The target is a bacterial sulfur relay protein of the TusE/DsrC/DsvC family.

Target sequence: MPTIEHNGSSFTVDEDGFLTRGMEEWNEHWIDYVKGVEGIGDLTDEHRKVIDTLQDYYKKNGIAPMVRILSKTTGFPLKRIYELFPSGPGKGACKMAGLPKPTGCV

Starting minibinder: DNIDYLDDDEIINILDYIFDVINNPDASKHILEVLLSILRAIKRRLEKENDDGEYDDDIEFINWLIRKVRDKIKELD

Computed backbone of the complex, before any changes:
């Protein structure tokens, strides 16, 4: 079982770096780890809003939202979402949010 | 031709894929030029259909992607 140790926390991930137990293991140390891997500087309120929106949507629907829905719900333009997350909303934002790897992803 | 029949979900999926290719350091200049042509075709269609500004956000995203592709092509020159 691949395990990541970061700031005293342990995380079990799949081969693509997504949390295998999802939001059950998610915490602020996971965000801090993914931020470093993705090369994101300081996280802003905008980053946090995207993460919170992804988690809330997944809790309600059992799947991650498509980026159009994410854009409408956050109020952020499509361009801004892609600016905030260097690997994009799927590989970047969903991973940081502790959601499973998007299925049927591009 | 195929651009004219894409629905809104297919369009965003194509744009997301183009974003991934732009981020791939192995993308060739020829592939990038094809992607630029595709971006311009989608933009033209959305501008034509943008009666109430409903595609303003999509068009801004496409403009941003066009800039990124052009900058990447210039790096490979």
């Amino acid at each position: 079982m691949p395990t990541i140790e970061h700031n005293g926390s342990s995380f079990t991930v799949d081969e693509d770096g997504f949390l295998t137990r999802g939001m059950e293991e998610w915490n602020e140390h996971w965000i801090d780890y993914v931020k470093g891997v993705e090369g994101i500087g300081d996280l802003t309120d905008e980053h946090r809003k995207v993460i919170d929106t992804l988690q809330d949507y997944y809790k309600k629907n059992g799947i991650a939202p498509m980026v159009r829905i994410l854009s409408k719900t956050t109020g952020f333009p499509l361009k801004r979402i892609y600016e905030l997350f260097p690997s994009g909303p799927g590989k970047g934002a969903c991973k940081m949010a502790g959601l499973p790897k998007p299925t049927g992803c591009v | 031709d195929n651009i004219d029949y894409l629905d809104d979900d297919e369009i965003i999926n194509i744009l997301d894929y183009i974003f991934d290719v732009i981020n791939n350091p192995d993308a060739s200049k020829h592939i990038l030029e094809v992607l630029l042509s595709i971006l311009r075709a989608i933009k033209r269609r959305l501008e034509k259909e943008n009666d109430d500004g409903e595609y303003d956000d999509d068009i801004e995203f496409i403009n941003w992607l066009i800039r990124k592709v052009r900058d990447k092509i210039k790096e490979l020159d």

All structures and outcomes here are computed predictions, not laboratory measurements.

## Step 1: D16E

Asp16, in the binder's first helix, lies against the target's Tyr82 and hydrogen-bonds to it. Once D16E is in the sequence, predicted affinity is lower than in the starting design, which remains the current lead.

Glu16 leaves Tyr82 and rests on the target's Val67. The binder's Ile12 also loses contact with target Arg68, and its Asp20 loses a salt bridge to target Lys91. Glutamate keeps the charge but is one carbon longer, so reach is probably the problem.

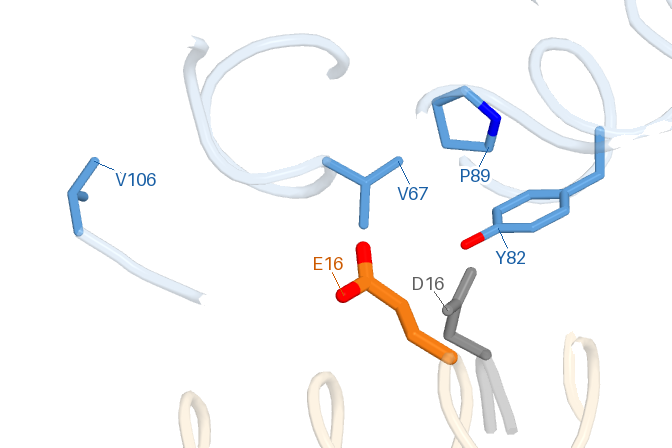
D16E beside target Val67, Tyr82, Pro89 and Val106, with the old side chain in gray, the new one in orange and target residues in blue. Here and below, any dashes link polar atoms that lie close in one sampled model; some don't hold up in repeat predictions, and the text doesn't count them.

## Step 2: N23T

Further along the first helix, Asn23 hydrogen-bonds to the backbone of Pro86, in a target loop. In the N23T variant, modelled binding is about as strong as in the current lead, so the mutation is not kept.

The shorter threonine only grazes Pro86, and the salt bridge from binder Asp20 disappears. Neither link seems essential here.

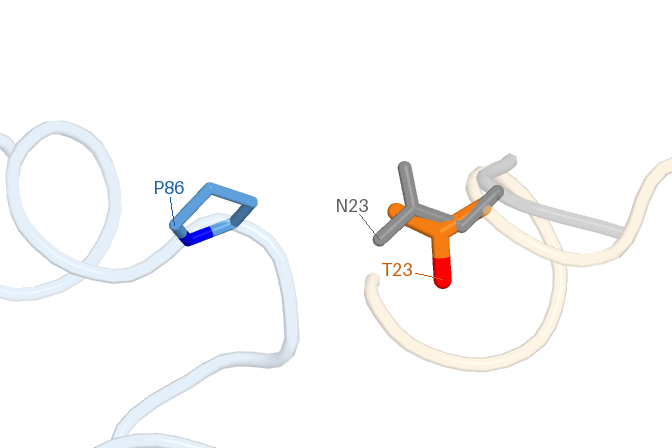
N23T beside target Pro86.

## Step 3: D16F

This mutation puts an aromatic ring in place of Asp16, the partner of target Tyr82. With D16F made, predicted recognition of the target deteriorates sharply, and the current lead stands.

The variant has no reliable placement on the target, so there are no new contacts to read. Phenylalanine cannot supply the hydrogen bond and is probably too bulky for the space.

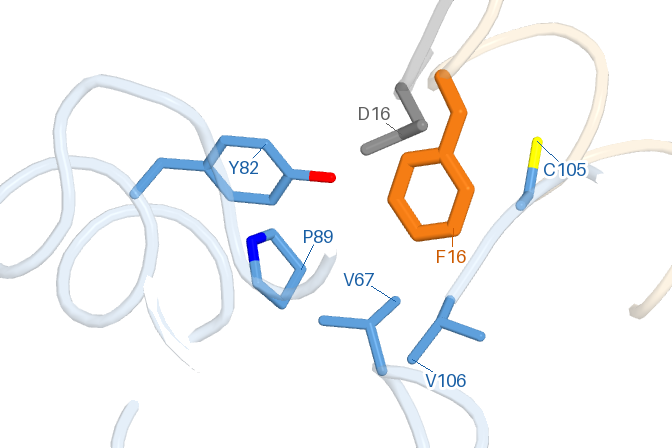
D16F with target Val67, Tyr82, Pro89, Cys105 and Val106.

## Step 4: D57Y

Asp57, in the binder's third helix, touches the target's Pro77 and Leu78 and hydrogen-bonds to the Leu78 backbone. The verdict on D57Y is that it is strongly destabilizing for predicted binding, and it is dropped.

The binder settles in a different orientation, with Tyr57 against target Ala64, Met66 and Pro102 and hydrogen-bonded to the Ala64 backbone. Leu78 lies at the start of a helix, where exposed backbone NH groups suit a small, negatively charged acceptor. Tyrosine likely cannot fill that role.

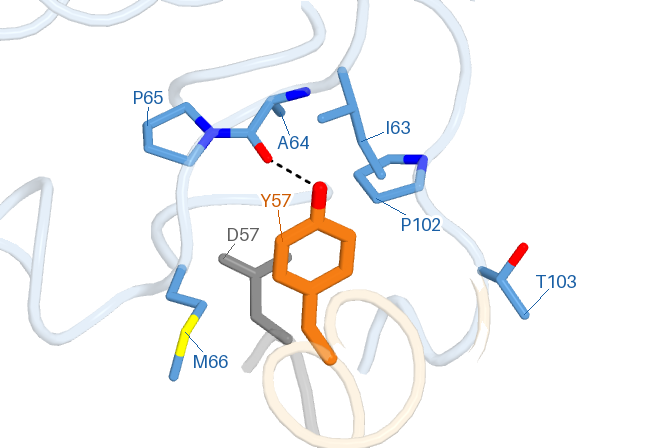
D57Y near target Ala64, Met66 and Pro102, with the old binder laid onto the new pose.

## Step 5: D57I

Here isoleucine replaces the same aspartate beside target Pro77 and Leu78. D57I yields a binder predicted to grip the target far less firmly than the current lead, so Asp57 stays.

No dependable bound arrangement emerges. Although Pro77 and Leu78 are nonpolar, isoleucine has no side-chain atom to bond with the backbone there. Both replacements suggest that aspartate's compact, charged tip matters more than added hydrophobic surface.

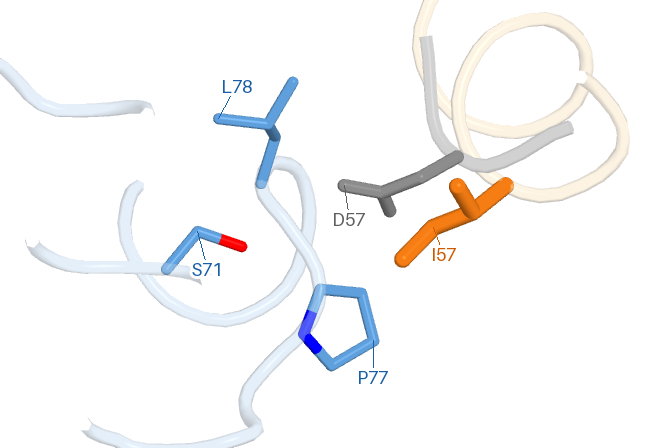
D57I with target Ser71, Pro77 and Leu78, the variant laid onto the earlier design's pose.

## Step 6: D16S

Asp16, which both touches and hydrogen-bonds to target Tyr82, now becomes serine. With D16S in the sequence, computed affinity is essentially unchanged, and the current lead is retained.

Ser16 keeps the hydrogen bond, though the closer packing against Tyr82 and binder Asp20's salt bridge are lost. Position 16 apparently needs a short polar side chain more than it needs a negative charge.

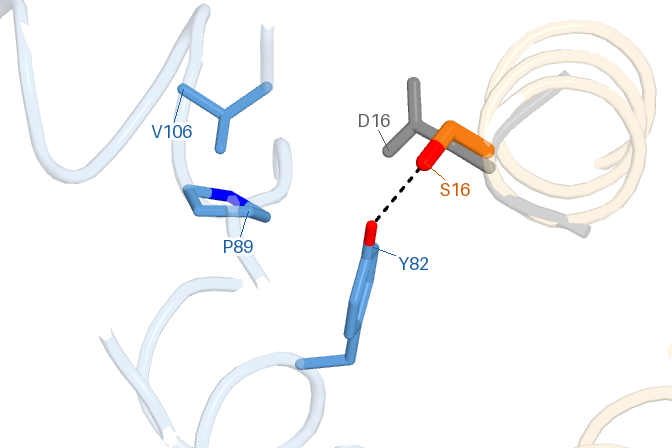
D16S with target Tyr82, Pro89 and Val106.

## Step 7: F19G

Phe19, in the binder's first helix, rests against the target's Tyr82 and Pro86. In the F19G variant, the predicted association is much weaker than in the current lead, and the mutation is discarded.

Where this variant would sit is uncertain. Glycine leaves no side chain to meet either target residue, and its flexibility tends to destabilize helices. Either effect could contribute.

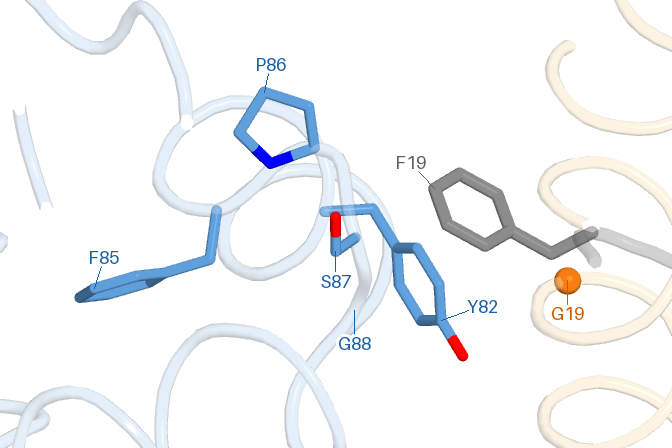
F19G with target Tyr82 and the stretch from Phe85 to Gly88.

## Step 8: F19M

Methionine, another large nonpolar residue, replaces the Phe19 ring next to target Tyr82 and Pro86. If F19M is made, recognition of the target is expected to deteriorate greatly, so the current lead carries on.

Again the binder cannot be placed with confidence. Hydrophobicity alone seems insufficient, perhaps because a flexible chain neither matches the ring's flat shape nor offers a strong hydrogen bond in exchange.

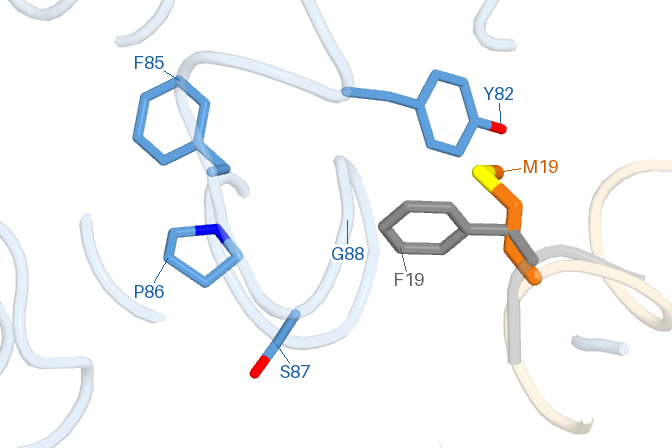
F19M with target Tyr82 and Phe85 to Gly88, the variant laid onto the earlier design's pose.

## Step 9: E60R

Glu60, in the binder's third helix, only brushes the target's Lys79. The change E60R is predicted to be severely destabilizing for binding and is not adopted.

The variant finds no well-defined position, and so faint an original contact hardly explains the effect. One possibility is electrostatic: charges act over a distance, and this mutation turns a negative charge near Lys79 into a positive one.

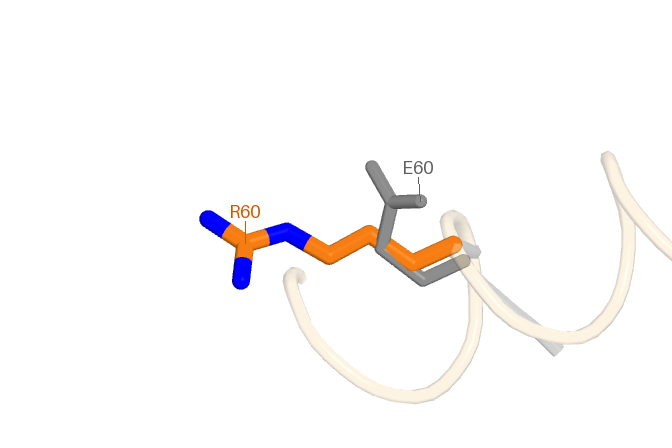
E60R, with the variant laid onto the earlier design's pose and no target residue close enough to be drawn.

## Step 10: D8Q

Asp8, early in the binder's first helix, uses its backbone to hydrogen-bond to target Arg68. D8Q gives a binder expected to hold the target about as firmly as the current lead, which stays in place.

Gln8 makes the same bond. Because the link comes from the main chain, the side chain can probably change at little cost.

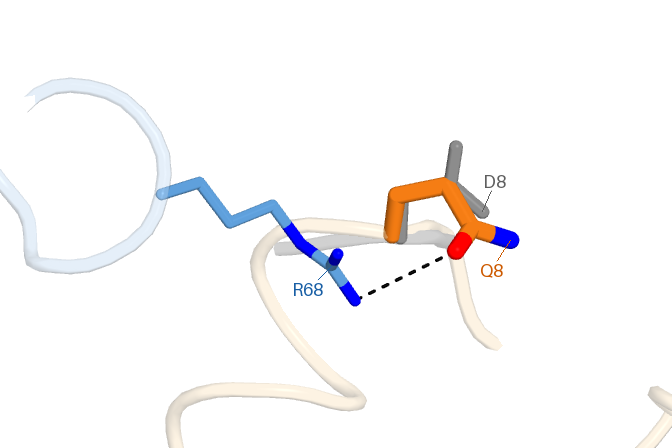
D8Q beside target Arg68.

## Step 11: E60Q

This mutation neutralizes Glu60, at the fringe of target Lys79, while keeping its size. Once E60Q is present, predicted affinity is far lower, so Glu60 stays.

No trustworthy complex is obtained. Glutamine is nearly the same shape as glutamate and brings no positive charge, so crowding or repulsion cannot readily account for both results at this position. Loss of the negative charge is the likelier common cause, though direct contacts do not show why.

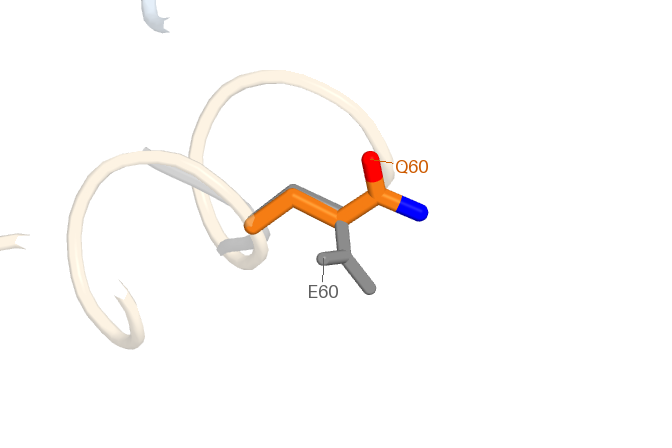
E60Q, shown on the earlier design's pose, with no target residue near enough to be drawn.

## Step 12: F19N

A small polar amide replaces Phe19, whose ring lies against target Tyr82 and Pro86. In the F19N variant, modelled binding is stronger, and this design becomes the current lead.

Asn19 still touches Tyr82 and adds a hydrogen bond to the Pro86 backbone. Binder Asn13 gains a hydrogen bond to the backbone of the target's terminal Val106, and Asp20 presses against target Lys91. Meanwhile, binder Ile12 loses target Arg68 and Asp57 loses target Leu78. The gain plausibly comes from asparagine engaging the loop backbone, as the glycine and methionine side chains cannot.

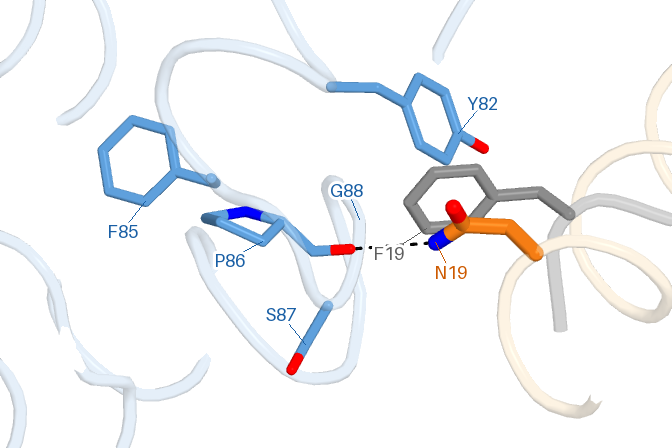
F19N with target Tyr82, Phe85, Pro86, Ser87 and Gly88.

## Step 13: D16E

In the current lead, which carries F19N, Asp16 hydrogen-bonds to target Tyr82 and touches Val106. When D16E is made in this setting, predicted recognition deteriorates steeply, and the mutation is rejected.

Glu16 only skims the target's Tyr82 and Pro89. Binder Ile12 regains target Arg68, but Asp20 no longer presses against Lys91. As in step 1, the longer side chain appears to fit poorly.

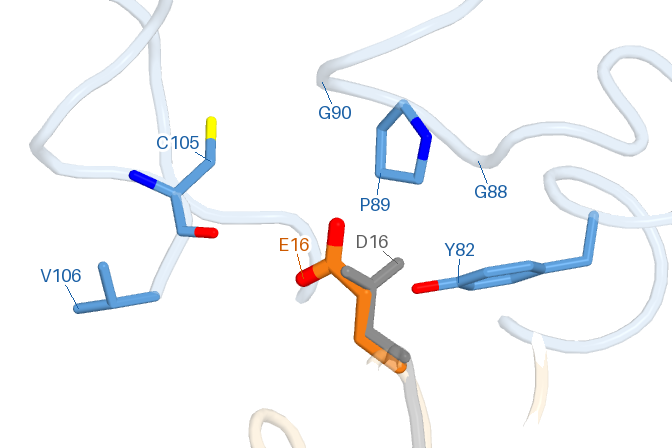
D16E with target Tyr82, Gly88 to Gly90, Cys105 and Val106.

## Step 14: I12S

Ile12, in the binder's first helix, nestles against a hydrophobic patch of target Val67, Leu78 and Val106. The change I12S is computed to be destabilizing for binding, leaving the current lead as it is.

Ser12 makes only glancing contact with target Val67 and Arg68, and binder Asn13 and Asp16 both lose Val106. Binder Asp8 trades its backbone bond to Arg68 for packing and a salt bridge, and Asp9 meets target Met66. These additions apparently cannot make up for leaving the hydrophobic patch uncovered.

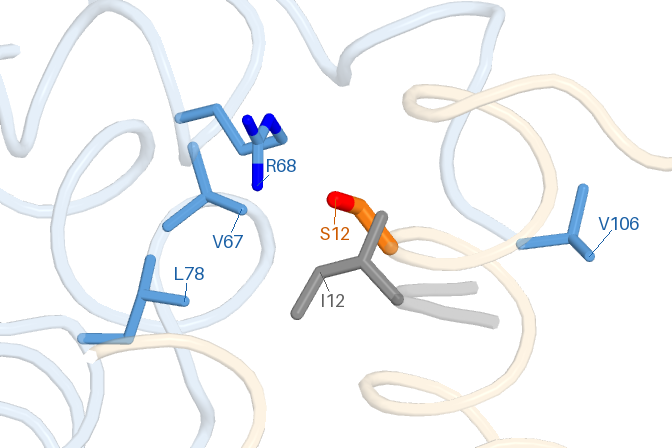
I12S with target Val67, Arg68, Leu78 and Val106.

## Step 15: Y17Q

Tyr17 sits in the binder's first helix and has no consistent contact with the target. Y17Q yields a binder predicted to grip the target more firmly, and it joins F19N in the current lead.

Gln17 has no lasting target contact either, but binder Asp57 recovers its packing against target Leu78 and its hydrogen bond to that residue's backbone. The effect looks indirect. Glutamine suits an exposed helical position and might subtly alter how the binder sits, but the contacts do not establish a mechanism.

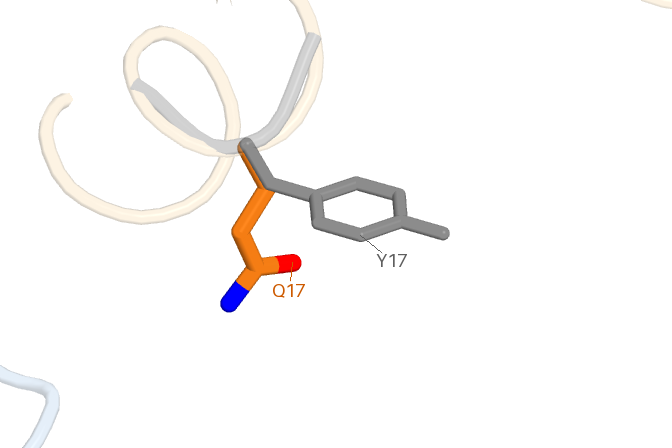
Y17Q, with no target residue close enough to be drawn.

## Step 16: D16E

With F19N and Y17Q both present, Asp16 still hydrogen-bonds to target Tyr82 and touches Val106. Once D16E is added, expected affinity is far lower, and the aspartate is kept.

Glu16 preserves both interactions, so the contacts do not explain the drop. Fitting the longer side chain may carry a cost in strain or lost flexibility, consistent with glutamate faring poorly in each background.

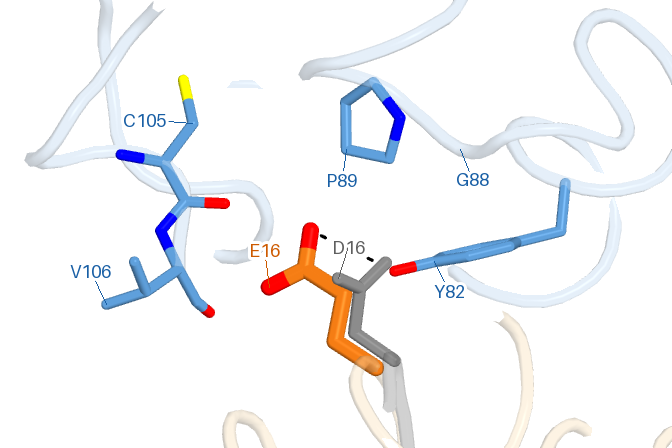
D16E with target Tyr82, Gly88, Pro89, Cys105 and Val106.

## What this target wants

The best design overall comes from step 15 and carries Y17Q and F19N. It is predicted to bind far better than the starting design, with a confidently modelled interface.

Final sequence: DNIDYLDDDEIINILDQINDVINNPDASKHILEVLLSILRAIKRRLEKENDDGEYDDDIEFINWLIRKVRDKIKELD

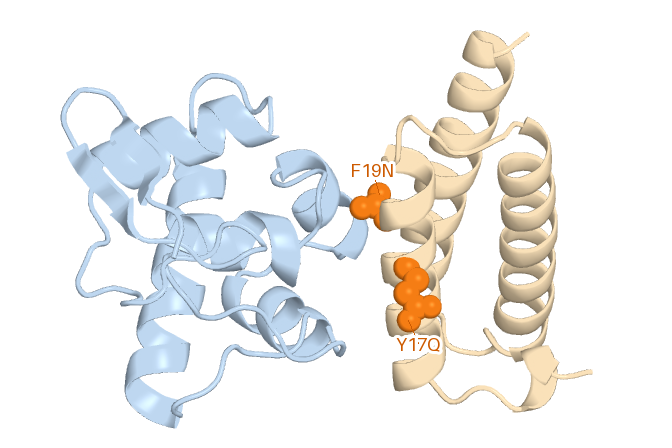
The whole final complex, with the target in pale blue, the binder in pale orange and the side chains that differ from the start as orange spheres.

The binder's first and third helices carry the interface, and both meet the target's Tyr82. Along the first, the predictions favor a hydrophobic side chain such as isoleucine at position 12, covering target Val67, Leu78 and Val106. Position 16 needs a short polar partner for Tyr82, either aspartate or serine. At position 19, asparagine does best, touching Tyr82 and bonding to the Pro86 backbone. Glutamine is preferred to tyrosine at position 17, away from the contact surface. Positions 8 and 23 tolerate the polar replacements tried.

Along the third helix, the predictions favor keeping Asp57 at the backbone of target Leu78 and the negative charge of Glu60 near target Lys79. Binder Phe61 and Trp64 lie against the target helix bearing Lys79 and Tyr82. Binder Asp20 and Asp58 form salt bridges with target Lys91 and Arg68, respectively, and binder Asn13 meets the target's Cys105 and Val106. These five binder residues are never mutated, so their individual importance is untested.

The predictions argue against longer or bulkier side chains at position 16, serine at 12, glycine or methionine at 19, tyrosine or isoleucine at 57, and removing or reversing the charge at 60.